# Mutating a helical minibinder against a PH domain-containing protein

The starting design is an 89-residue minibinder that lays its first and fourth helices against a helical surface of its target, a PH domain-containing protein.

Target sequence: MSLDVYIKSKKKEEDREWVANITHNMNKMAQRIFVSENKETLYDYVWRPEELGREIDTDEMKNVLTKGICIMISKRKSLLKYEPENGWGSYDSFLKFLIKYKEACEDHPGYIIEASR

Starting design: HETPEQAARRYLNAATSIKRRLRRRKGGGKAEAREIASRLREAETLADLDAVLNEYLGIEAGPEYDPDVEAESRAVVDVLVAFLIRMLN

Predicted complex (target, then binder):
Amino acid sequence: MSLDVYIKSKKKEEDREWVANITHNMNKMAQRIFVSENKETLYDYVWRPEELGREIDTDEMKNVLTKGICIMISKRKSLLKYEPENGWGSYDSFLKFLIKYKEACEDHPGYIIEASR
Amino acid sequence: HETPEQAARRYLNAATSIKRRLRRRKGGGKAEAREIASRLREAETLADLDAVLNEYLGIEAGPEYDPDVEAESRAVVDVLVAFLIRMLN
Repeated sequence: MSLDVYIKSKKKEEDREWVANITHNMNKMAQRIFVSENKETLYDYVWRPEELGREIDTDEMKNVLTKGICIMISKRKSLLKYEPENGWGSYDSFLKFLIKYKEACEDHPGYIIEASR
Repeated sequence: HETPEQAARRYLNAATSIKRRLRRRKGGGKAEAREIASRLREAETLADLDAVLNEYLGIEAGPEYDPDVEAESRAVVDVLVAFLIRMLN
């Protein structure tokens, strides 16, 4: 019922590092956050990066997450209505997840991202 | 004039810069982080927020603000202050 995100080195393909976990109760909020000119959403990158038709590295994901975080902050009021009603997940927990993921990407340039649903 | 999203990006970049500077200091810069957090809690406007960050970063001038954007940005200021305090911890 949740997403695990990993990053892995191109040189040591068996070496992958767990970065963070987030409930997919945040899917609706993530789907409201548009991060590209092609109207791709934060959900598309974070939950379904393999469906984007290209390999996503940590350099690209860093920029996507930065954009997503800026939208989270600037449109917080409109995004709060997408908080899960059952209390499993929140705006705050999603923002913390995005920041942790961005920092991991910044600390590991040139890595490949992997989402495990 | 700066939009709320542009302000969020500028403040995210500033918070990142401050956090990295503090991480490199011996002792992790905890006393300085507490001082910055204390000053940020008192910020009521984007101009107040800029003054705190510019003092620490050594920047002497911030952008000019559209009064209409400033009025709309109160909720953004509250979120930015909470975010910056979290980033510094």

All structures and effects on binding described here are computed, not measured.

On binder helix 1, Ala8, Arg9 and Leu12 cover a patch formed by target Ile69, Cys70 and Ile73. Salt bridges flank it, joining binder Glu5, Lys19 and Arg20 to target Lys67, Glu103 and Glu106, respectively. From helix 4, Val79, Leu80 and Phe83 gather around target Ile73, while Arg86 rests against target Lys96. Each variant is built on and compared with the incumbent, the best design so far.

## E5L and K19F

Engineered into the starting design, E5L and K19F loosen predicted binding. Both replace charged helix 1 residues with hydrophobic ones, removing the partners of target Lys67 and Glu103. The variant cannot be placed reliably on the target, and the effects of the two mutations cannot be separated.

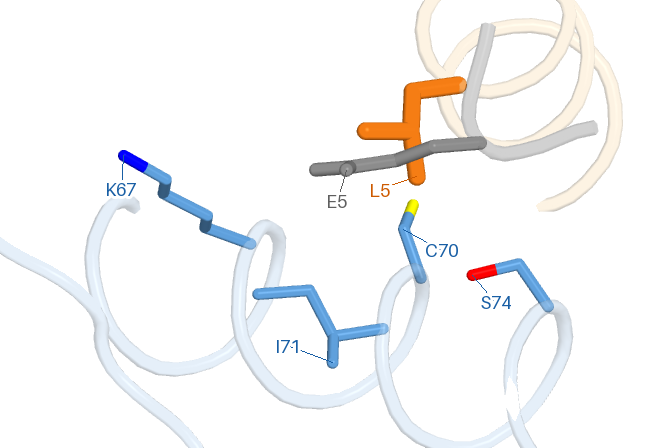
Close-up of E5L, with the old side chain gray, the new one orange, and target Lys67, Cys70, Ile71 and Ser74 blue. In every panel, a dashed line is a polar contact in that particular model; only those that persist from model to model count as bonds in the text.

## R9L and V79D

All told, the R9L and V79D variant is expected to bind about as well as the incumbent. Binder Leu9 touches target Cys70 as arginine did. On helix 4, Asp79 gives up valine's contact with target Ile73 but forms a salt bridge with Arg76, possibly an even trade. Neither mutation is kept.

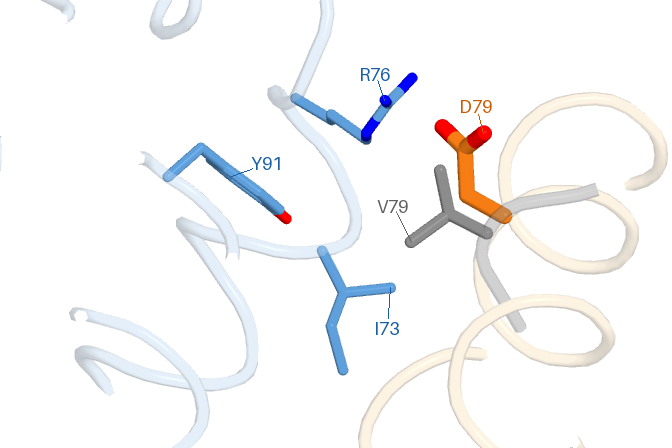
V79D beside target Ile73, Arg76 and Tyr91.

## R74N

R74N is predicted to strengthen binding greatly. Neither arginine nor asparagine at this helix 4 position makes a lasting contact with the target, but the binder shifts. Its Glu5 now meets target Ile71, Arg9 meets Thr66 and Val81 meets Ile73, while its Phe83 leaves Ile99. The benefit seems to come indirectly, through the new seating. This variant becomes the incumbent.

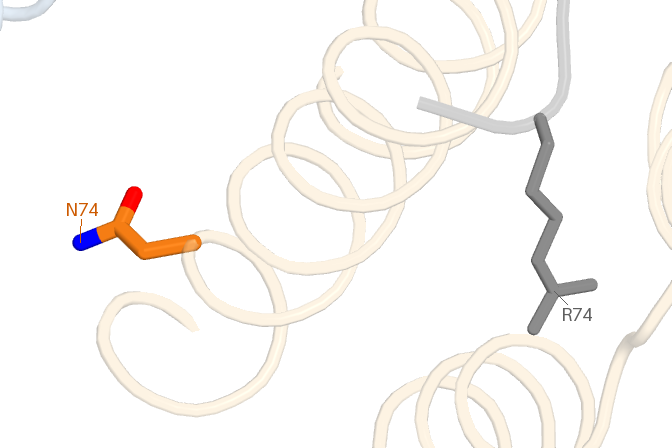
R74N, with the old binder laid onto the new pose and no target residue near enough to draw.

## L84R

Introduced into the incumbent, L84R sharply loosens modelled binding. Leu84 on binder helix 4 lies against target Ile73, which arginine only grazes. Binder Glu5 also loses target Ile71, and a new salt bridge from binder Arg20 to Asp107 does not compensate. A charged side chain probably makes a poor cover for the hydrophobic isoleucine.

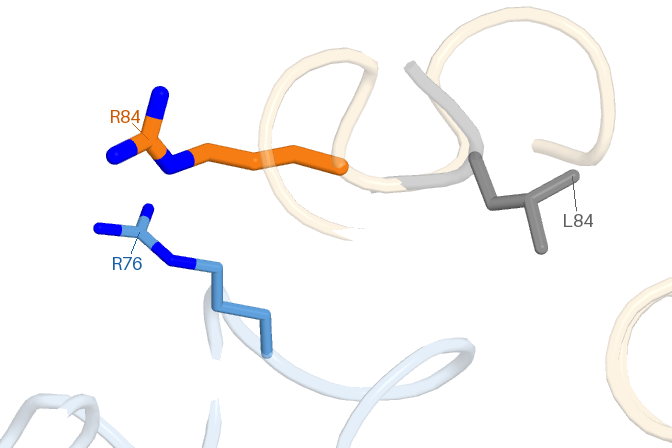
L84R near target Arg76, with the old binder laid onto the new pose.

## A43V

The A43V variant is expected to bind far more weakly. This binder loop position has no stable target contact before or after, yet the pose moves, undoing the contacts gained with R74N and returning binder Phe83 to target Ile99. The branched valine may disturb the loop and so the arrangement of the helices.

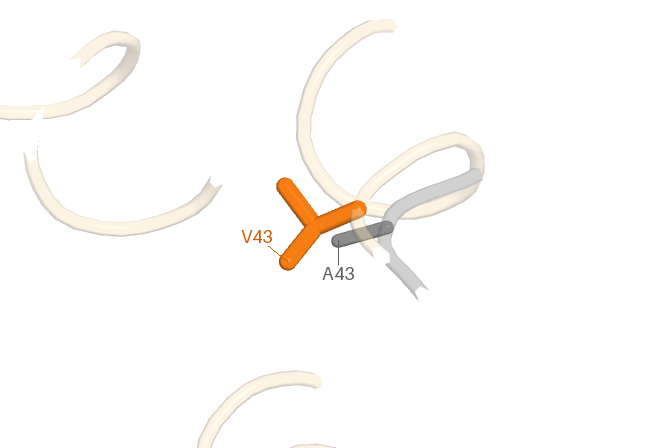
A43V, with the old binder laid onto the new pose and no target residue within drawing range.

## R9Q and E32L

Together, R9Q and E32L are predicted to weaken binding greatly. Binder Gln9 keeps arginine's contact with target Cys70 but loses Thr66. Position 32, on binder helix 2, engages the target with neither side chain. So small a change in contacts does not readily explain the loss, and neither mutation can be singled out.

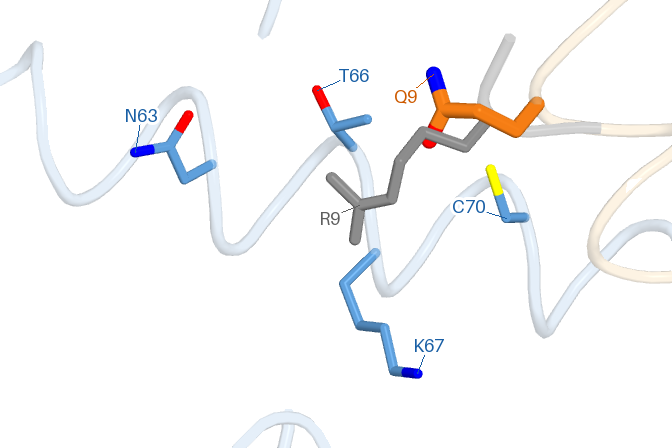
R9Q among target Asn63, Thr66, Lys67 and Cys70.

## V77K

Engineered into the incumbent, V77K greatly loosens predicted binding. Val77 on binder helix 4 only brushes target Ile99 and Glu103. Lysine might in principle pair with that glutamate, but it finds no lasting partner. The binder shifts and loses the contacts gained with R74N, instead setting Val79 against target Arg76 and Phe83 against Ile69 and Ile73. A compact, nonpolar residue here may help hold the incumbent's pose.

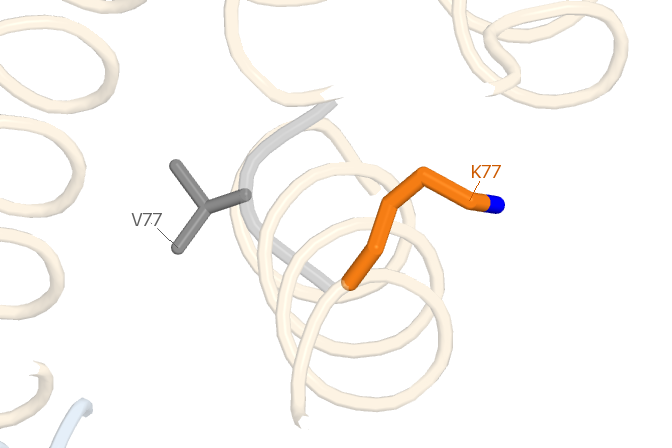
V77K, with the old binder laid onto the new pose and no target residue close enough to show.

## R9Q and Y11L

All told, the R9Q and Y11L variant is computed to bind more strongly. Binder Gln9 retains both target Thr66 and Cys70, while position 11, also on helix 1, has no persistent target contact either way. Binder Thr16 gains contact with target Glu103 and a hydrogen bond to Glu106, and binder Leu88 reaches Ser74. Meanwhile, binder Glu5 releases target Lys67, Cys70 and Ile71, so its salt bridge appears dispensable.

R9Q has now accompanied both a loss and a gain, which suggests that its companion mutation matters, although Y11L is not tested alone. Both mutations join R74N in the new incumbent.

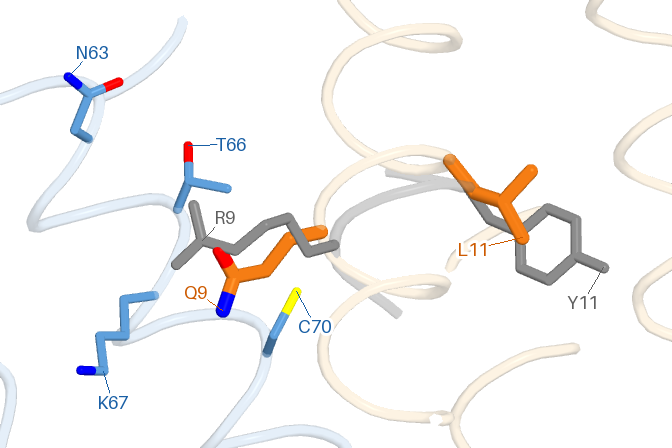
R9Q and Y11L, with target Asn63, Thr66, Lys67 and Cys70.

## L12F

L12F is predicted to weaken binding severely. Leu12, on binder helix 1, nestles against target Ile69 and Lys102. With phenylalanine there is no dependable pose from which to read contacts, but the larger, rigid ring plausibly fits this space less well.

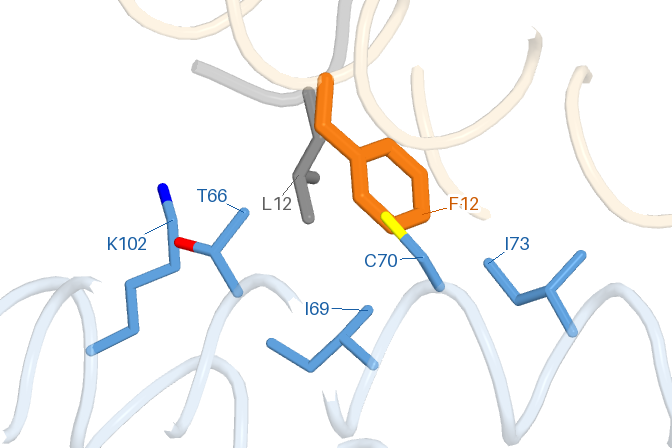
L12F amid target Thr66, Ile69, Cys70, Ile73 and Lys102.

## E5Y and L12H

Built into the incumbent, E5Y and L12H greatly loosen modelled binding, leaving the pose uncertain. Binder Glu5 has no firm contact left to lose, whereas histidine puts a polar ring where Leu12 met target Ile69 and Lys102. That makes L12H the likelier cause, though the tyrosine may contribute.

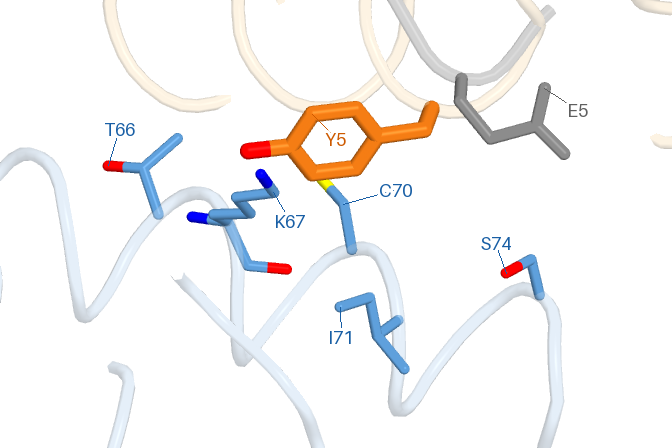
E5Y near target Lys67, Cys70 and Ile71, with the variant laid onto the earlier design's pose.

## L12F and L88Q

The L12F and L88Q variant is expected to bind much more weakly. Binder Phe12 keeps target Ile69 and Lys102 and adds Ile99, but Gln88 on helix 4 loses leucine's contact with target Ser74. Binder Thr16 parts from target Lys102, Glu103 and Glu106, although binder Arg23 gains a salt bridge to Asp107. The ring may be accommodated at its neighbor's expense, but the share due to L88Q is unknown.

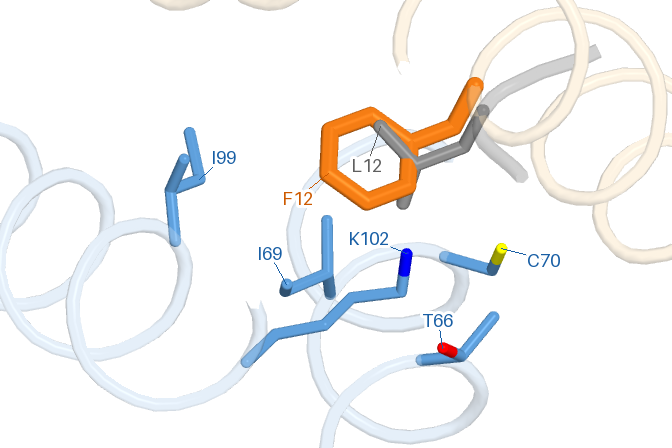
L12F with target Thr66, Ile69, Cys70, Ile99 and Lys102.

## T16G and N89W

T16G with N89W is predicted to weaken binding greatly, and no trustworthy pose emerges. In the incumbent, Thr16 touches target Lys102 and Glu103 and hydrogen-bonds to Glu106, while the binder's terminal Asn89 hydrogen-bonds to the backbone of target Ile73, Arg76 and Lys77. Glycine removes a side chain and tends to destabilize helices, and tryptophan lacks asparagine's compact amide. Either could account for the loss.

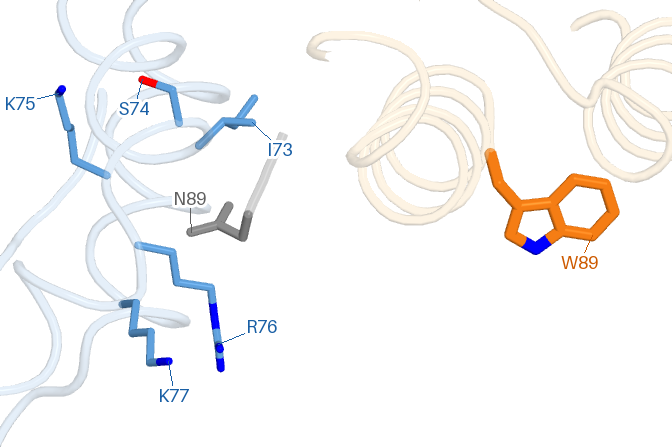
N89W beside target Ile73 through Lys77, with the variant laid onto the earlier design's pose.

## R20H

Engineered into the incumbent, R20H loosens predicted binding. On helix 1, histidine replaces the salt bridge to target Glu106 with a hydrogen bond and packing. Binder Leu12 and Asn13 lose target Lys102, and Thr16 exchanges packing against it for a hydrogen bond. New salt bridges from binder Lys19 to Glu106 and Arg23 to Glu103 do not restore the balance, suggesting that arginine's reach and charge help position this helix.

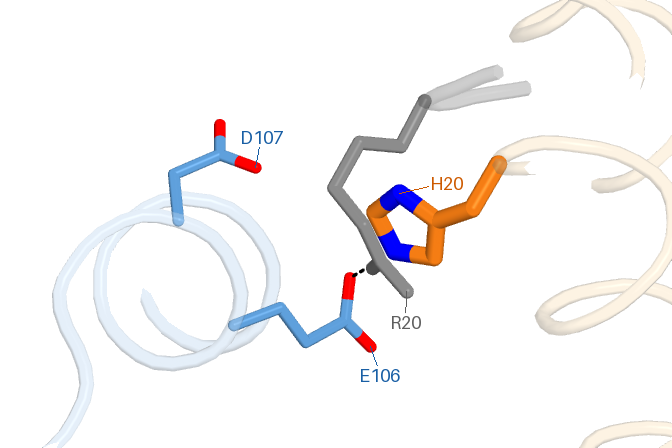
R20H opposite target Glu106 and Asp107.

## Q9A

All told, the Q9A variant is computed to bind much as the incumbent does. Binder Gln9 rests against target Thr66 and Cys70, which alanine scarcely reaches. That packing apparently contributes little, and glutamine stays.

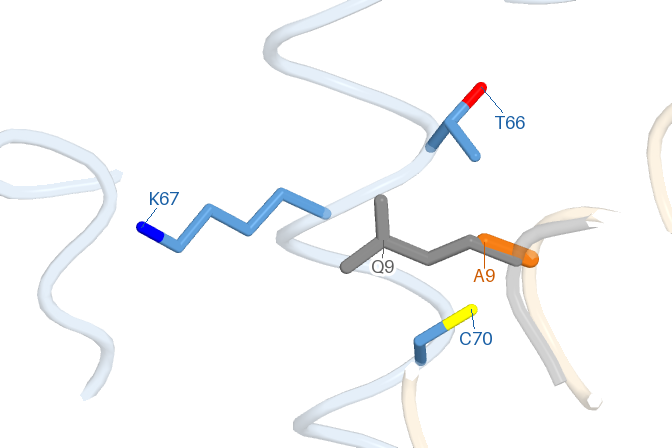
Q9A beside target Thr66, Lys67 and Cys70.

## L46F

L46F is predicted to weaken binding greatly. Neither residue at this position on binder helix 3 makes sustained contact with the target, so the contacts offer no explanation. The larger ring may upset the binder's own packing.

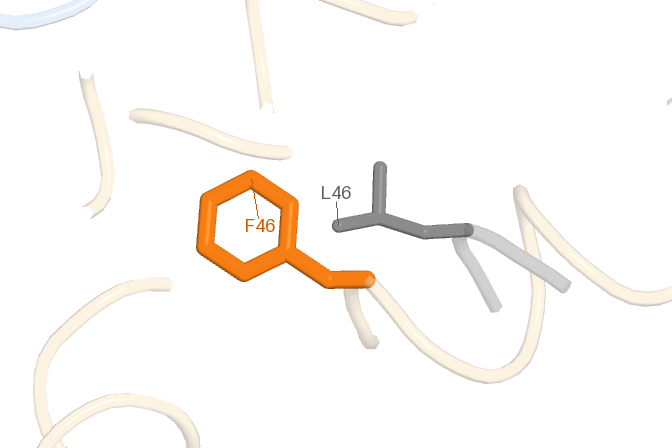
L46F, with no target residue near enough to draw.

## N13Y and N89Y

Introduced together, N13Y and N89Y sharply loosen modelled binding. Asn13 on binder helix 1 hydrogen-bonds to target Thr66 and Lys102, and binder Asn89 to the backbone of Ile73, Arg76 and Lys77. With two tyrosines, the binder has no reliable placement. Their bulky rings probably cannot reproduce the amides' bonding geometry, though either mutation could dominate.

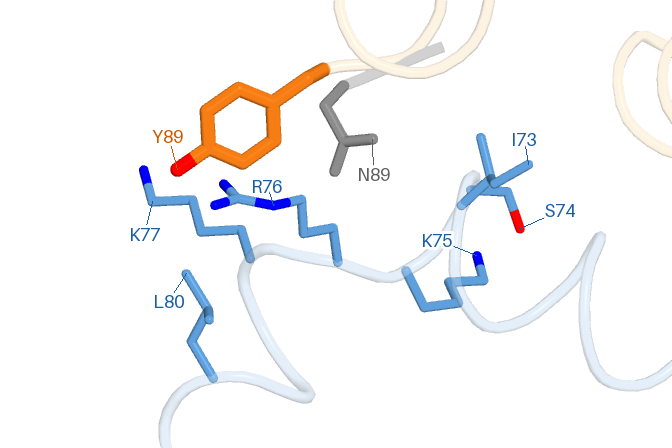
N89Y near target Ile73 through Lys77 and Leu80.

## The design carrying R9Q, Y11L and R74N

The best design overall carries these three mutations. It has a confidently modelled interface and is predicted to bind far more strongly than the start.

Final design: HETPEQAAQRLLNAATSIKRRLRRRKGGGKAEAREIASRLREAETLADLDAVLNEYLGIEAGPEYDPDVEAESNAVVDVLVAFLIRMLN

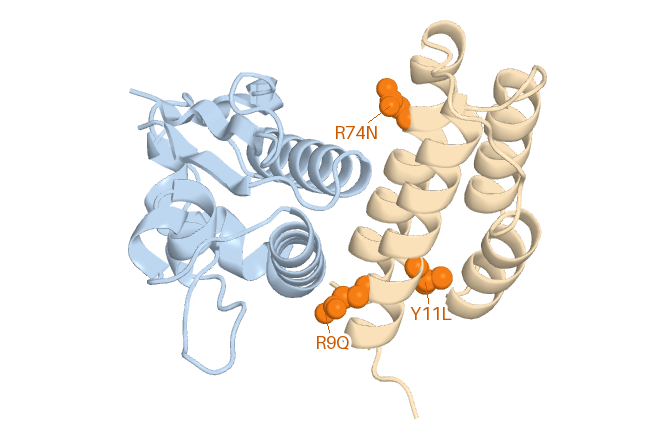
The whole final complex, with the target pale blue, the binder pale orange and the side chains changed from the start as orange spheres.

## What this target wants from a binder

The predictions favor aliphatic side chains over the target's hydrophobic patch: binder Leu12 against Ile69, Val77 against Ile99, and Val81, Leu84 and Ile85 around Ile73, with Leu88 alongside at target Ser74. Every variant with a ring at binder position 12, or a positive charge at 77 or 84, fares much worse.

Around that patch, they favor small polar side chains: binder Asn13 for target Thr66 and Lys102, Thr16 for Glu106, and Asn89 for the target backbone, although these are changed only in double mutants. Target Glu103 and Glu106 pair with the long, positive side chains of binder Lys19 and Arg20, and histidine is a poorer choice at 20. Binder position 9 appears tolerant.

Finally, the predictions favor asparagine at binder position 74 and the pairing of Leu11 with Gln9, and they disfavor the larger residues tried at 43 and 46. Positions with no lasting target contact can matter as much as the interface itself, probably by shaping how the binder presents its helices.